The starting design is an 87-residue minibinder that lays its first two helices against the UPF0102 protein IMCC26207_110136 from Actinomycetota (the target sequence may be just one domain). All structures and binding effects here are computed predictions, not experimental results.

Target: MPIAFQRGSGAANREQMSTSRFDPRKLGAYGENLVTQWYLDRGYCVLERNWRCRSGELDIILAKGRNVVICEVKTRSSERYGTPLEAVGPAKQRKLRRLAAQWLREEAPFKPDSVRFDVAGVMGRQIQVVVSAL

Starting binder: SSENSHLYRIARRMRRIIKGGLPDQDLEMLLAILKVNRAMLEKEFASMSEEDKEEVRRELYEVVGEIIERAPKYRDRFEDFLKVLEQ

The predicted pose of the binder on its target:
């Protein structure tokens, strides 16, 4: 009785252990890519990745039509710390708003109809996006 | 100065896309932005001095010309955008 598929295809234990193509230990960079794809799937385009100036940086800037989204990405090790919003305190919120104002003055390719701030939490392959978090 | 106009920022963004090797994703993003904002860009251009209009034309014809040469499948859409500069 031929069992060539099972013999050459790798045992179920090895196949189950290798279902992910990505190293979990490098989830920071991978997590940002997951968040970006989440927005792309929803009809957004990417205006900036890791935009930097002297005052700081913005993680992802996106647009759908003339509606701009600035998304802060937080890698999470556990759900016990609540939503991603709880990881962005008042001082960080003020900094994000100042950086956004600078980007709007200097780099935005159009005058937006709206600007909102989202916060995305990433744990493993899962993401949670809090829309209009600030 | 025309330097902070949206048309000039778009030209700078085109130069960045060229420097990055003309990824299709970036070109499609740019074309989507240009389409949605066409009326605003036409109004901005029409409001410029003749000196600023000539500077913007020179900048955009140069960068768009390079994009079309290197990525000819986008020619028709980029040539349509250049009509914004016909005032």

On the binder's helix 1, His6 rests on the target's Pro109–Lys111 loop, while Arg9, Arg12, Arg13 and Arg16 reach backbone groups and acidic side chains around Leu47–Glu48 and Leu104–Glu107. Helix 2 brings Met29, Ile33, Val36, Asn37 and Met40 against the target's Cys45, Leu47, Gly65, Arg66 and Phe110. In each round, a script makes replacements in the binder, and the variant is compared with the incumbent, the best design up to that point.

Round 1 is His6Tyr + Tyr8Arg. His6 lies against the target's Pro109, Phe110 and Lys111 and hydrogen-bonds to the Lys111 backbone; Tyr8 has no stable contact. The mutant should bind the target more avidly than the starting design, and it becomes the incumbent. Tyr6 gives up the hydrogen bond but extends its contact to Ala108, while Arg8 stays off the interface. A larger ring covering more loop is a plausible reason, though neither replacement is tested alone.

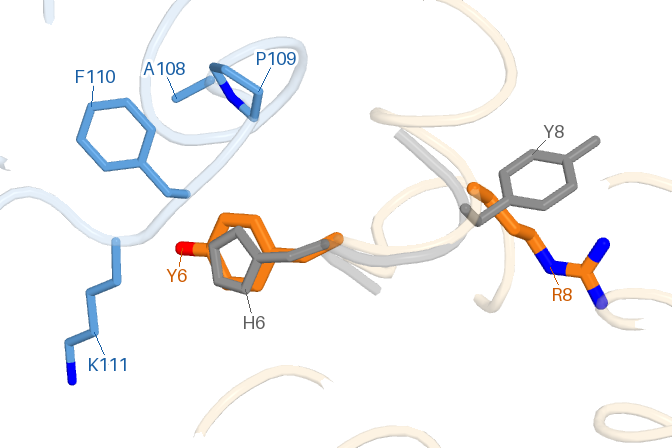
His6Tyr + Tyr8Arg beside target Ala108–Lys111, with old side chains in gray, new ones in orange and target residues in blue. These views use one predicted model apiece and draw its polar contacts as dashes; the discussion ignores those that don't recur across predictions.

Round 2 tries Arg12Gln, at an arginine that hydrogen-bonds to the backbone of the target's Glu106. The variant is predicted to show much weaker binding than the incumbent. The model cannot place it reliably. Glutamine can donate hydrogen bonds too, so the missing ingredient may be reach or positive charge beside the target's Glu106 and Glu107.

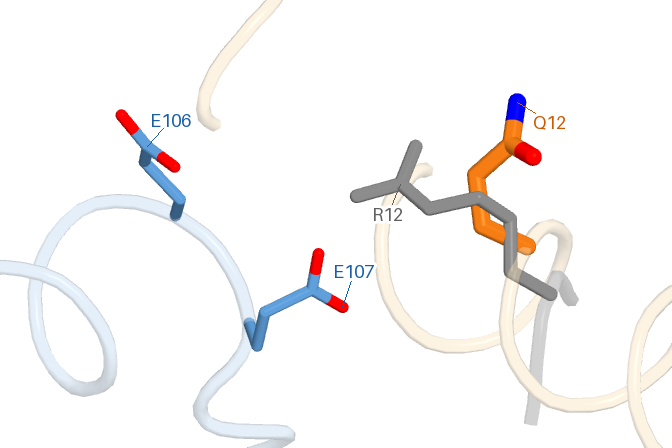
Arg12Gln with the target's Glu106 and Glu107.

Round 3 combines Arg9Asn + Arg13Leu. Arg9 hydrogen-bonds to the target backbone at Leu104, Arg105 and Ala108 and leans on Glu106 and Glu107. Arg13 bonds to the Leu47 backbone, forms a salt bridge with Glu48 and touches Pro109. Under this pair, predicted affinity goes down. The binder shifts, with Asn9 bonding to the Glu106 and Ala108 backbone and Leu13 keeping only Pro109. Binder Ile10 now meets Pro109 and Arg12 pairs with Glu107, but these gains apparently fail to cover the lost polar contacts.

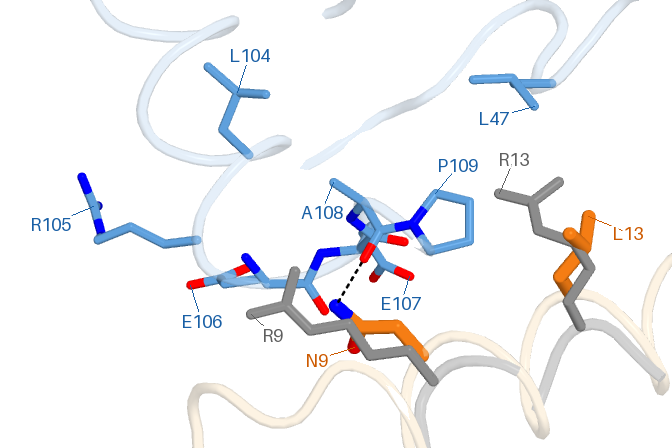
Arg9Asn + Arg13Leu with target Leu47 and Leu104–Pro109.

Round 4 tests Arg16Asn, where the arginine forms salt bridges with the target's Glu48 and Glu107. Adding this replacement should make binding far weaker. No trustworthy arrangement of the complex emerges. A short, neutral amide is probably unable to span acidic groups from separate parts of the target chain.

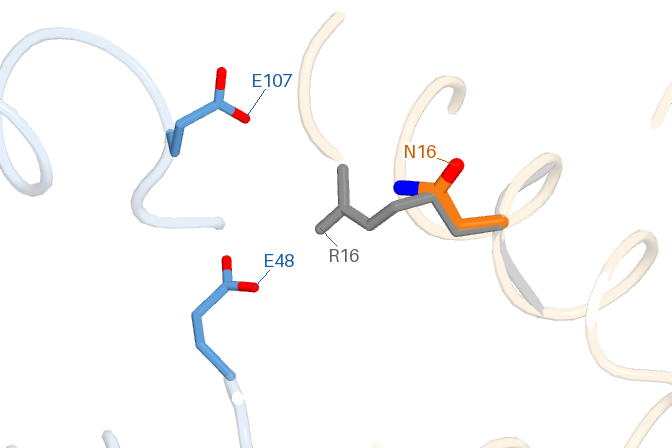
Arg16Asn laid onto the earlier pose, near target Glu48 and Glu107.

Round 5 makes Arg12Asn, again replacing the side chain that bonds to the target's Glu106 backbone. This is predicted to weaken binding. Asn12 finds no lasting partner, and binder Met40 loses the target's Phe110. Reach and charge are again the likely issue, though the contacts don't explain why asparagine costs less than glutamine.

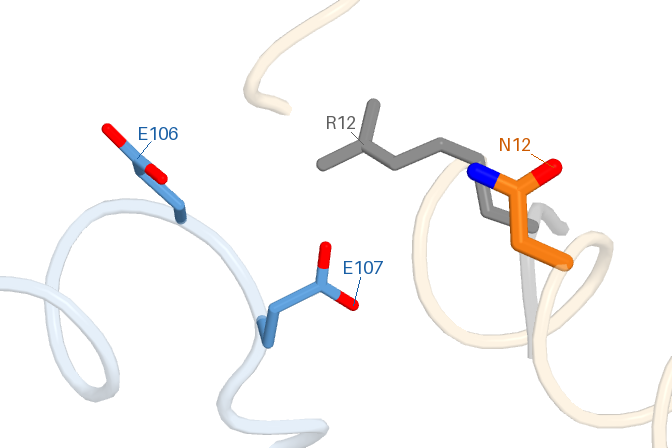
Arg12Asn alongside the target's Glu106 and Glu107.

Round 6 pairs Tyr6Gln + Asn37Asp. Tyr6 covers the target's Ala108–Lys111, and Asn37 sits against Arg66 and Phe110. The mutant should bind far less avidly than the incumbent. Its position on the target is uncertain. Losing the ring could hurt, as could putting a charge beside Phe110, even with Arg66 nearby; the two effects cannot be separated.

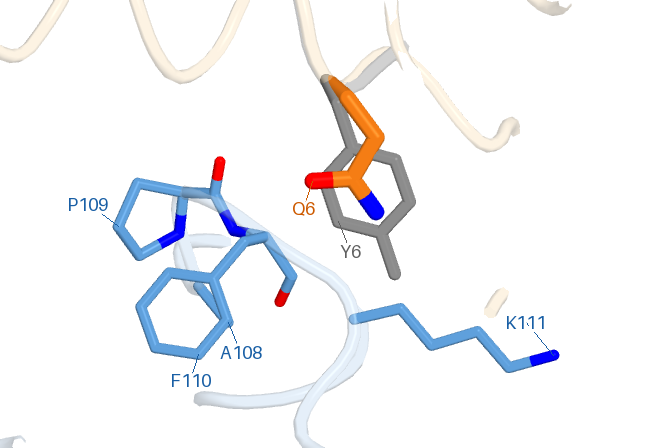
Tyr6Gln laid onto the earlier pose, with target Ala108–Lys111.

Round 7 brings Arg13Lys + Met40Phe. Arg13 engages the target's Leu47, Glu48 and Pro109, while Met40 touches Phe110. The variant is expected to show much weaker binding. The prediction settles on no dependable binding mode. Lysine keeps the charge but lacks arginine's flat, multi-donor tip, and phenylalanine is bulkier and stiffer than methionine, so either could be responsible.

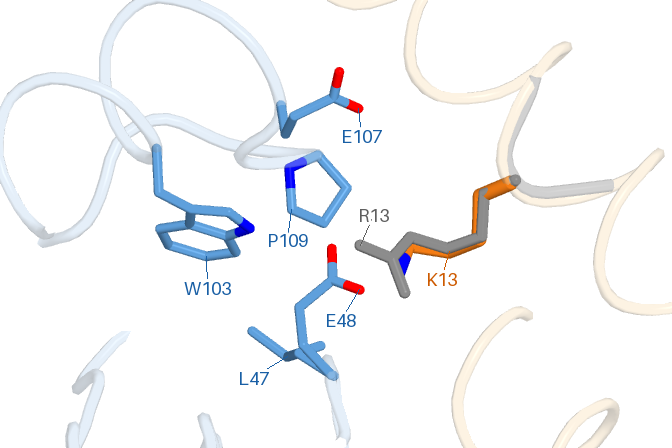
Arg13Lys laid onto the earlier pose, among target Leu47, Glu48, Trp103, Glu107 and Pro109.

Round 8 is Tyr6Gln + Arg13Phe, replacing the ring on the target's Ala108–Lys111 loop and the arginine that ties to Leu47 and Glu48. Under these replacements, computed affinity drops sharply. Again the complex has no reliable geometry. Both Gln6 variants fare badly, which hints that the loop prefers a nonpolar partner, but each carries a second change.

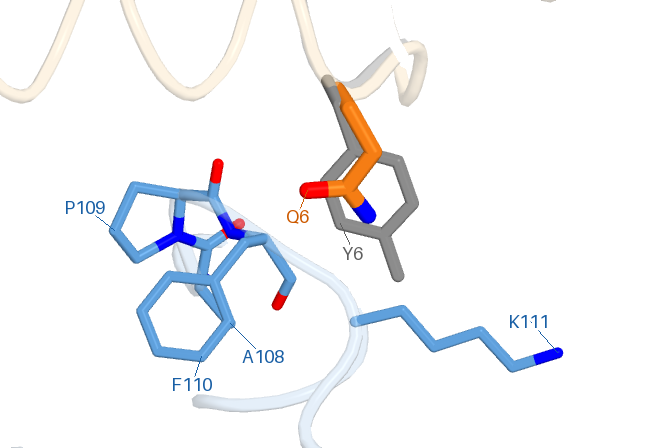
Tyr6Gln next to the target's Ala108–Lys111.

Round 9 tries Val36Ser, at a helix 2 valine that rests against the target's Arg66. Adding it should make binding tighter, and this variant becomes the incumbent. Ser36 only grazes Arg66, and binder Asn37 stops nestling against that residue, while binder Asn4 gains a hydrogen bond to the target's Arg105 backbone. A small polar group may suit this charged edge and let the helices settle, but the local contacts offer no clear explanation.

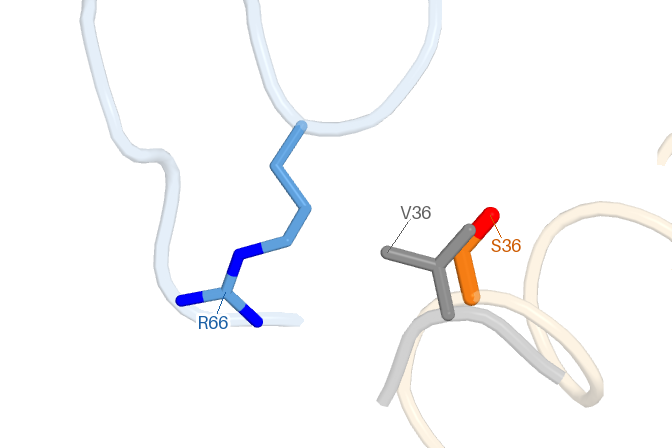
Val36Ser with the target's Arg66.

Round 10 tests Arg13His, where arginine still holds the target's Leu47 backbone, Glu48 and Pro109. The replacement is predicted to weaken binding greatly. The binder adopts a different pose, in which His13 has no consistent target contact. Histidine is shorter and mostly uncharged, so in this background it probably cannot supply the anchoring that arginine does.

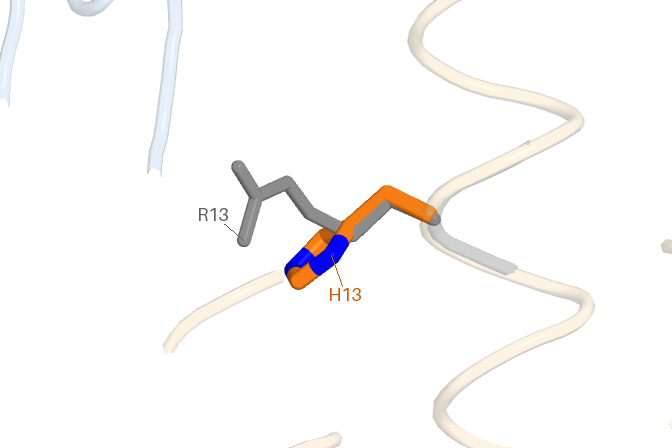
Arg13His with the old binder laid onto the new pose, and no target residue close enough to draw.

Round 11 makes Tyr6Leu, at the ring lying along the target's Ala108–Lys111. The mutant should bind about as well as the incumbent, which stays. Leu6 keeps Pro109 and Phe110; elsewhere, binder Met40 picks up Lys111 and Met29 loses Leu47. Nonpolar contact with the proline and phenylalanine seems to be enough, with no need for an aromatic ring.

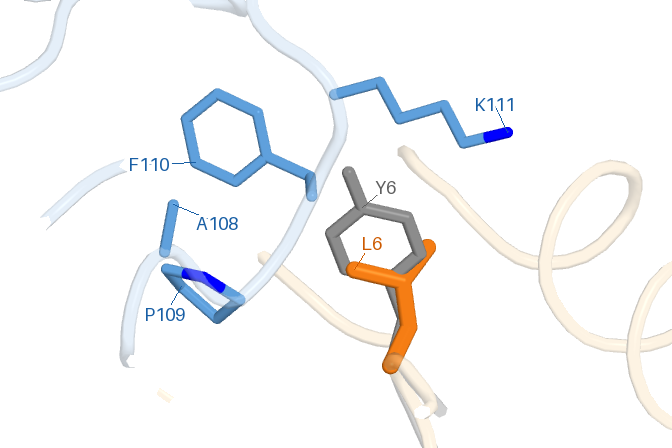
Tyr6Leu against the target's Ala108–Lys111.

Round 12 is Arg12Tyr. In this incumbent, Arg12 has a salt bridge to the target's Glu107 as well as its bond to the Glu106 backbone. The variant is predicted to show far weaker binding. Tyr12 holds on to nothing, and the binder shifts, breaking the contacts of its Asn4 with Arg105 and its Met29 with Leu47. A large neutral side chain does not rescue this position, which suggests that the charge matters.

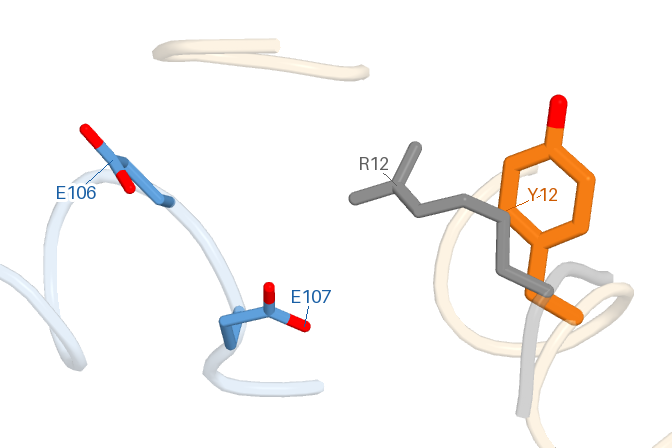
Arg12Tyr near the target's Glu106 and Glu107.

Round 13 combines Tyr6Leu + Asn37Met. Tyr6 covers the target's Ala108–Lys111, and Asn37 now hydrogen-bonds to Arg66 while touching Phe110. Under this pair, expected affinity falls steeply. The model finds no convincing placement. Since Tyr6Leu alone is neutral in the same background, suspicion falls on Met37, which is longer and cannot reproduce the amide's hydrogen bonding.

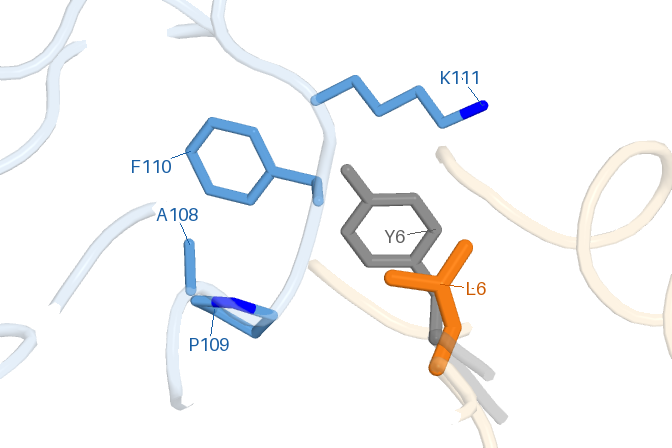
Tyr6Leu with the target loop from Ala108 to Lys111.

Round 14 tries Met29Arg, where methionine lies against Cys45 and Leu47 on a target strand. Adding this replacement should make binding much weaker. Arg29 keeps Cys45 but trades Leu47 for Val46, and forms no salt bridge. The likely cost is a long, charged side chain on a largely nonpolar patch with nothing to compensate its charge.

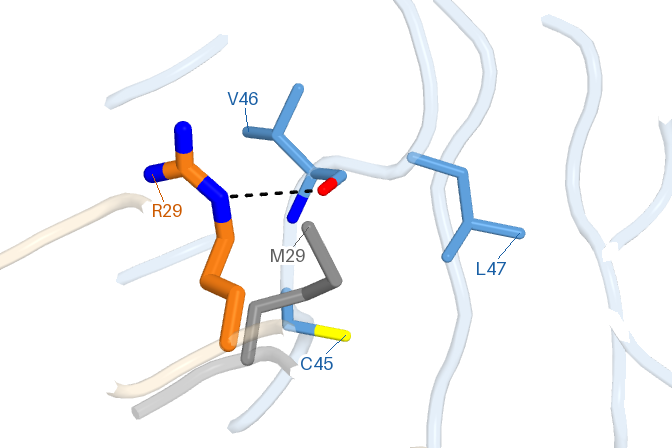
Met29Arg beside the target's Cys45, Val46 and Leu47.

Round 15 pairs Arg13His + Met29His. Arg13 engages the target's Leu47, Glu48 and Pro109, and Met29 contacts Cys45 and Leu47. Together they are predicted to strengthen binding, and the pair is carried forward. His13 sits against Leu47 and Pro109, while His29 meets Cys45, Gly65 and Phe110 and hydrogen-bonds to the Gly65 backbone. Binder Arg16 takes over the bond to the Leu47 backbone, and Ile10 replaces Ile33 against Pro109.

Arg13His alone is heavily penalized in this same background, so His29 evidently changes what position 13 can accept, perhaps by supplying a new anchor. Met29His is not tested alone, which leaves open whether His13 helps or is merely tolerated.

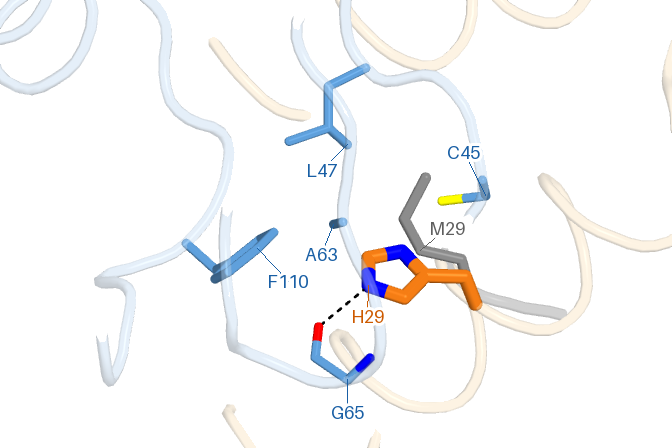
Met29His with the old binder laid onto the new pose, among target Cys45, Leu47, Ala63, Gly65 and Phe110.

Round 16 tests Tyr6Phe, at a tyrosine that now touches only the target's Pro109 and Phe110. The mutant should bind much as the incumbent does, so Tyr6 stays. Phe6 keeps both contacts and adds Lys111. The hydroxyl appears dispensable, in keeping with the leucine result.

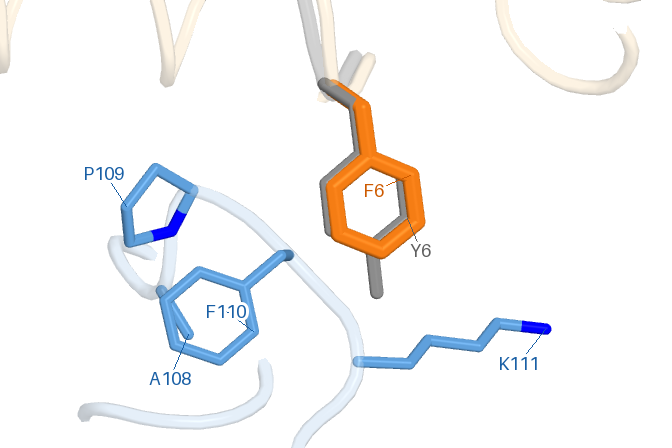
Tyr6Phe along the target's Ala108–Lys111.

Round 17 makes His13Phe, where histidine rests against the target's Leu47 and Pro109. The variant is expected to show weaker binding than the incumbent. Phe13 keeps the same neighbors, but binder His29 loses its close fit to Gly65 and Phe110, despite new contacts from Tyr6 to Lys111 and Gln25 to Cys45. The larger ring may disturb the seating of helix 2, another sign that positions 13 and 29 are coupled.

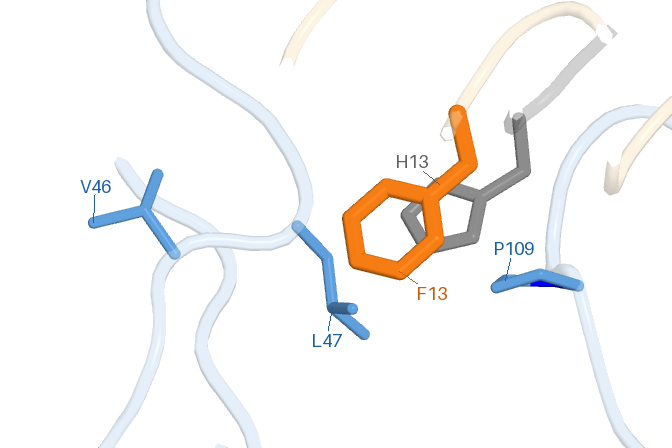
His13Phe with the target's Val46, Leu47 and Pro109.

Round 18 is Arg9Leu. Arg9 bonds to the target backbone at Leu104, Arg105 and Ala108 and lies along Glu106–Ala108. Under this replacement, predicted affinity goes down sharply. No well-defined complex results. Arginine probably caps the exposed carbonyls where the target helix ends, a job that leucine's hydrocarbon side chain cannot do.

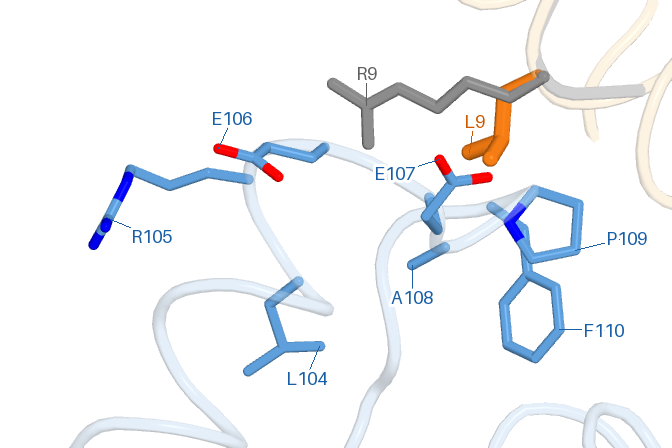
Arg9Leu laid onto the earlier pose, with target Leu104–Phe110.

The overall best is the round 15 design, carrying His6Tyr + Tyr8Arg + Arg13His + Met29His + Val36Ser. It is predicted to bind far better than the starting design, with a confidently modelled interface.

Final binder: SSENSYLRRIARHMRRIIKGGLPDQDLEHLLAILKSNRAMLEKEFASMSEEDKEEVRRELYEVVGEIIERAPKYRDRFEDFLKVLEQ

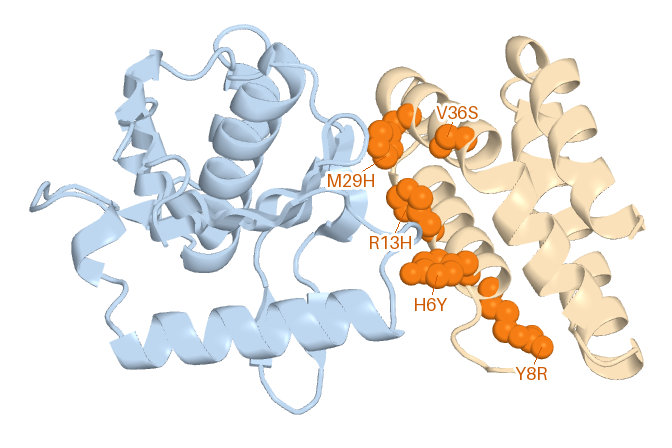
The whole final complex, with the target pale blue, the binder pale orange and side chains that differ from the start as orange spheres.

For this target, the predictions favor a row of arginines on binder helix 1: Arg9 for the backbone at the end of the target helix, Arg12 for Glu106 and Glu107, and Arg16 for Glu48, Glu107 and the Leu47 backbone. Avoid neutral substitutes at these positions, since every variant containing one is predicted to bind worse.

Next to that polar patch, the target's Pro109 and Phe110 offer a nonpolar surface, met by binder positions 6, 10 and 33. Tyrosine, phenylalanine and leucine look about equally suitable at position 6, while glutamine is suspect.

Choose binder positions 13 and 29 together. The predictions favor histidine at both, with His29 bonding to the target's Gly65 backbone; with methionine at 29, keep arginine at 13. They disfavor arginine at 29 and phenylalanine at 13. Near the target's Arg66, they favor a small, polar serine at 36 and keeping asparagine at 37, although the evidence against aspartate and methionine there comes only from paired replacements.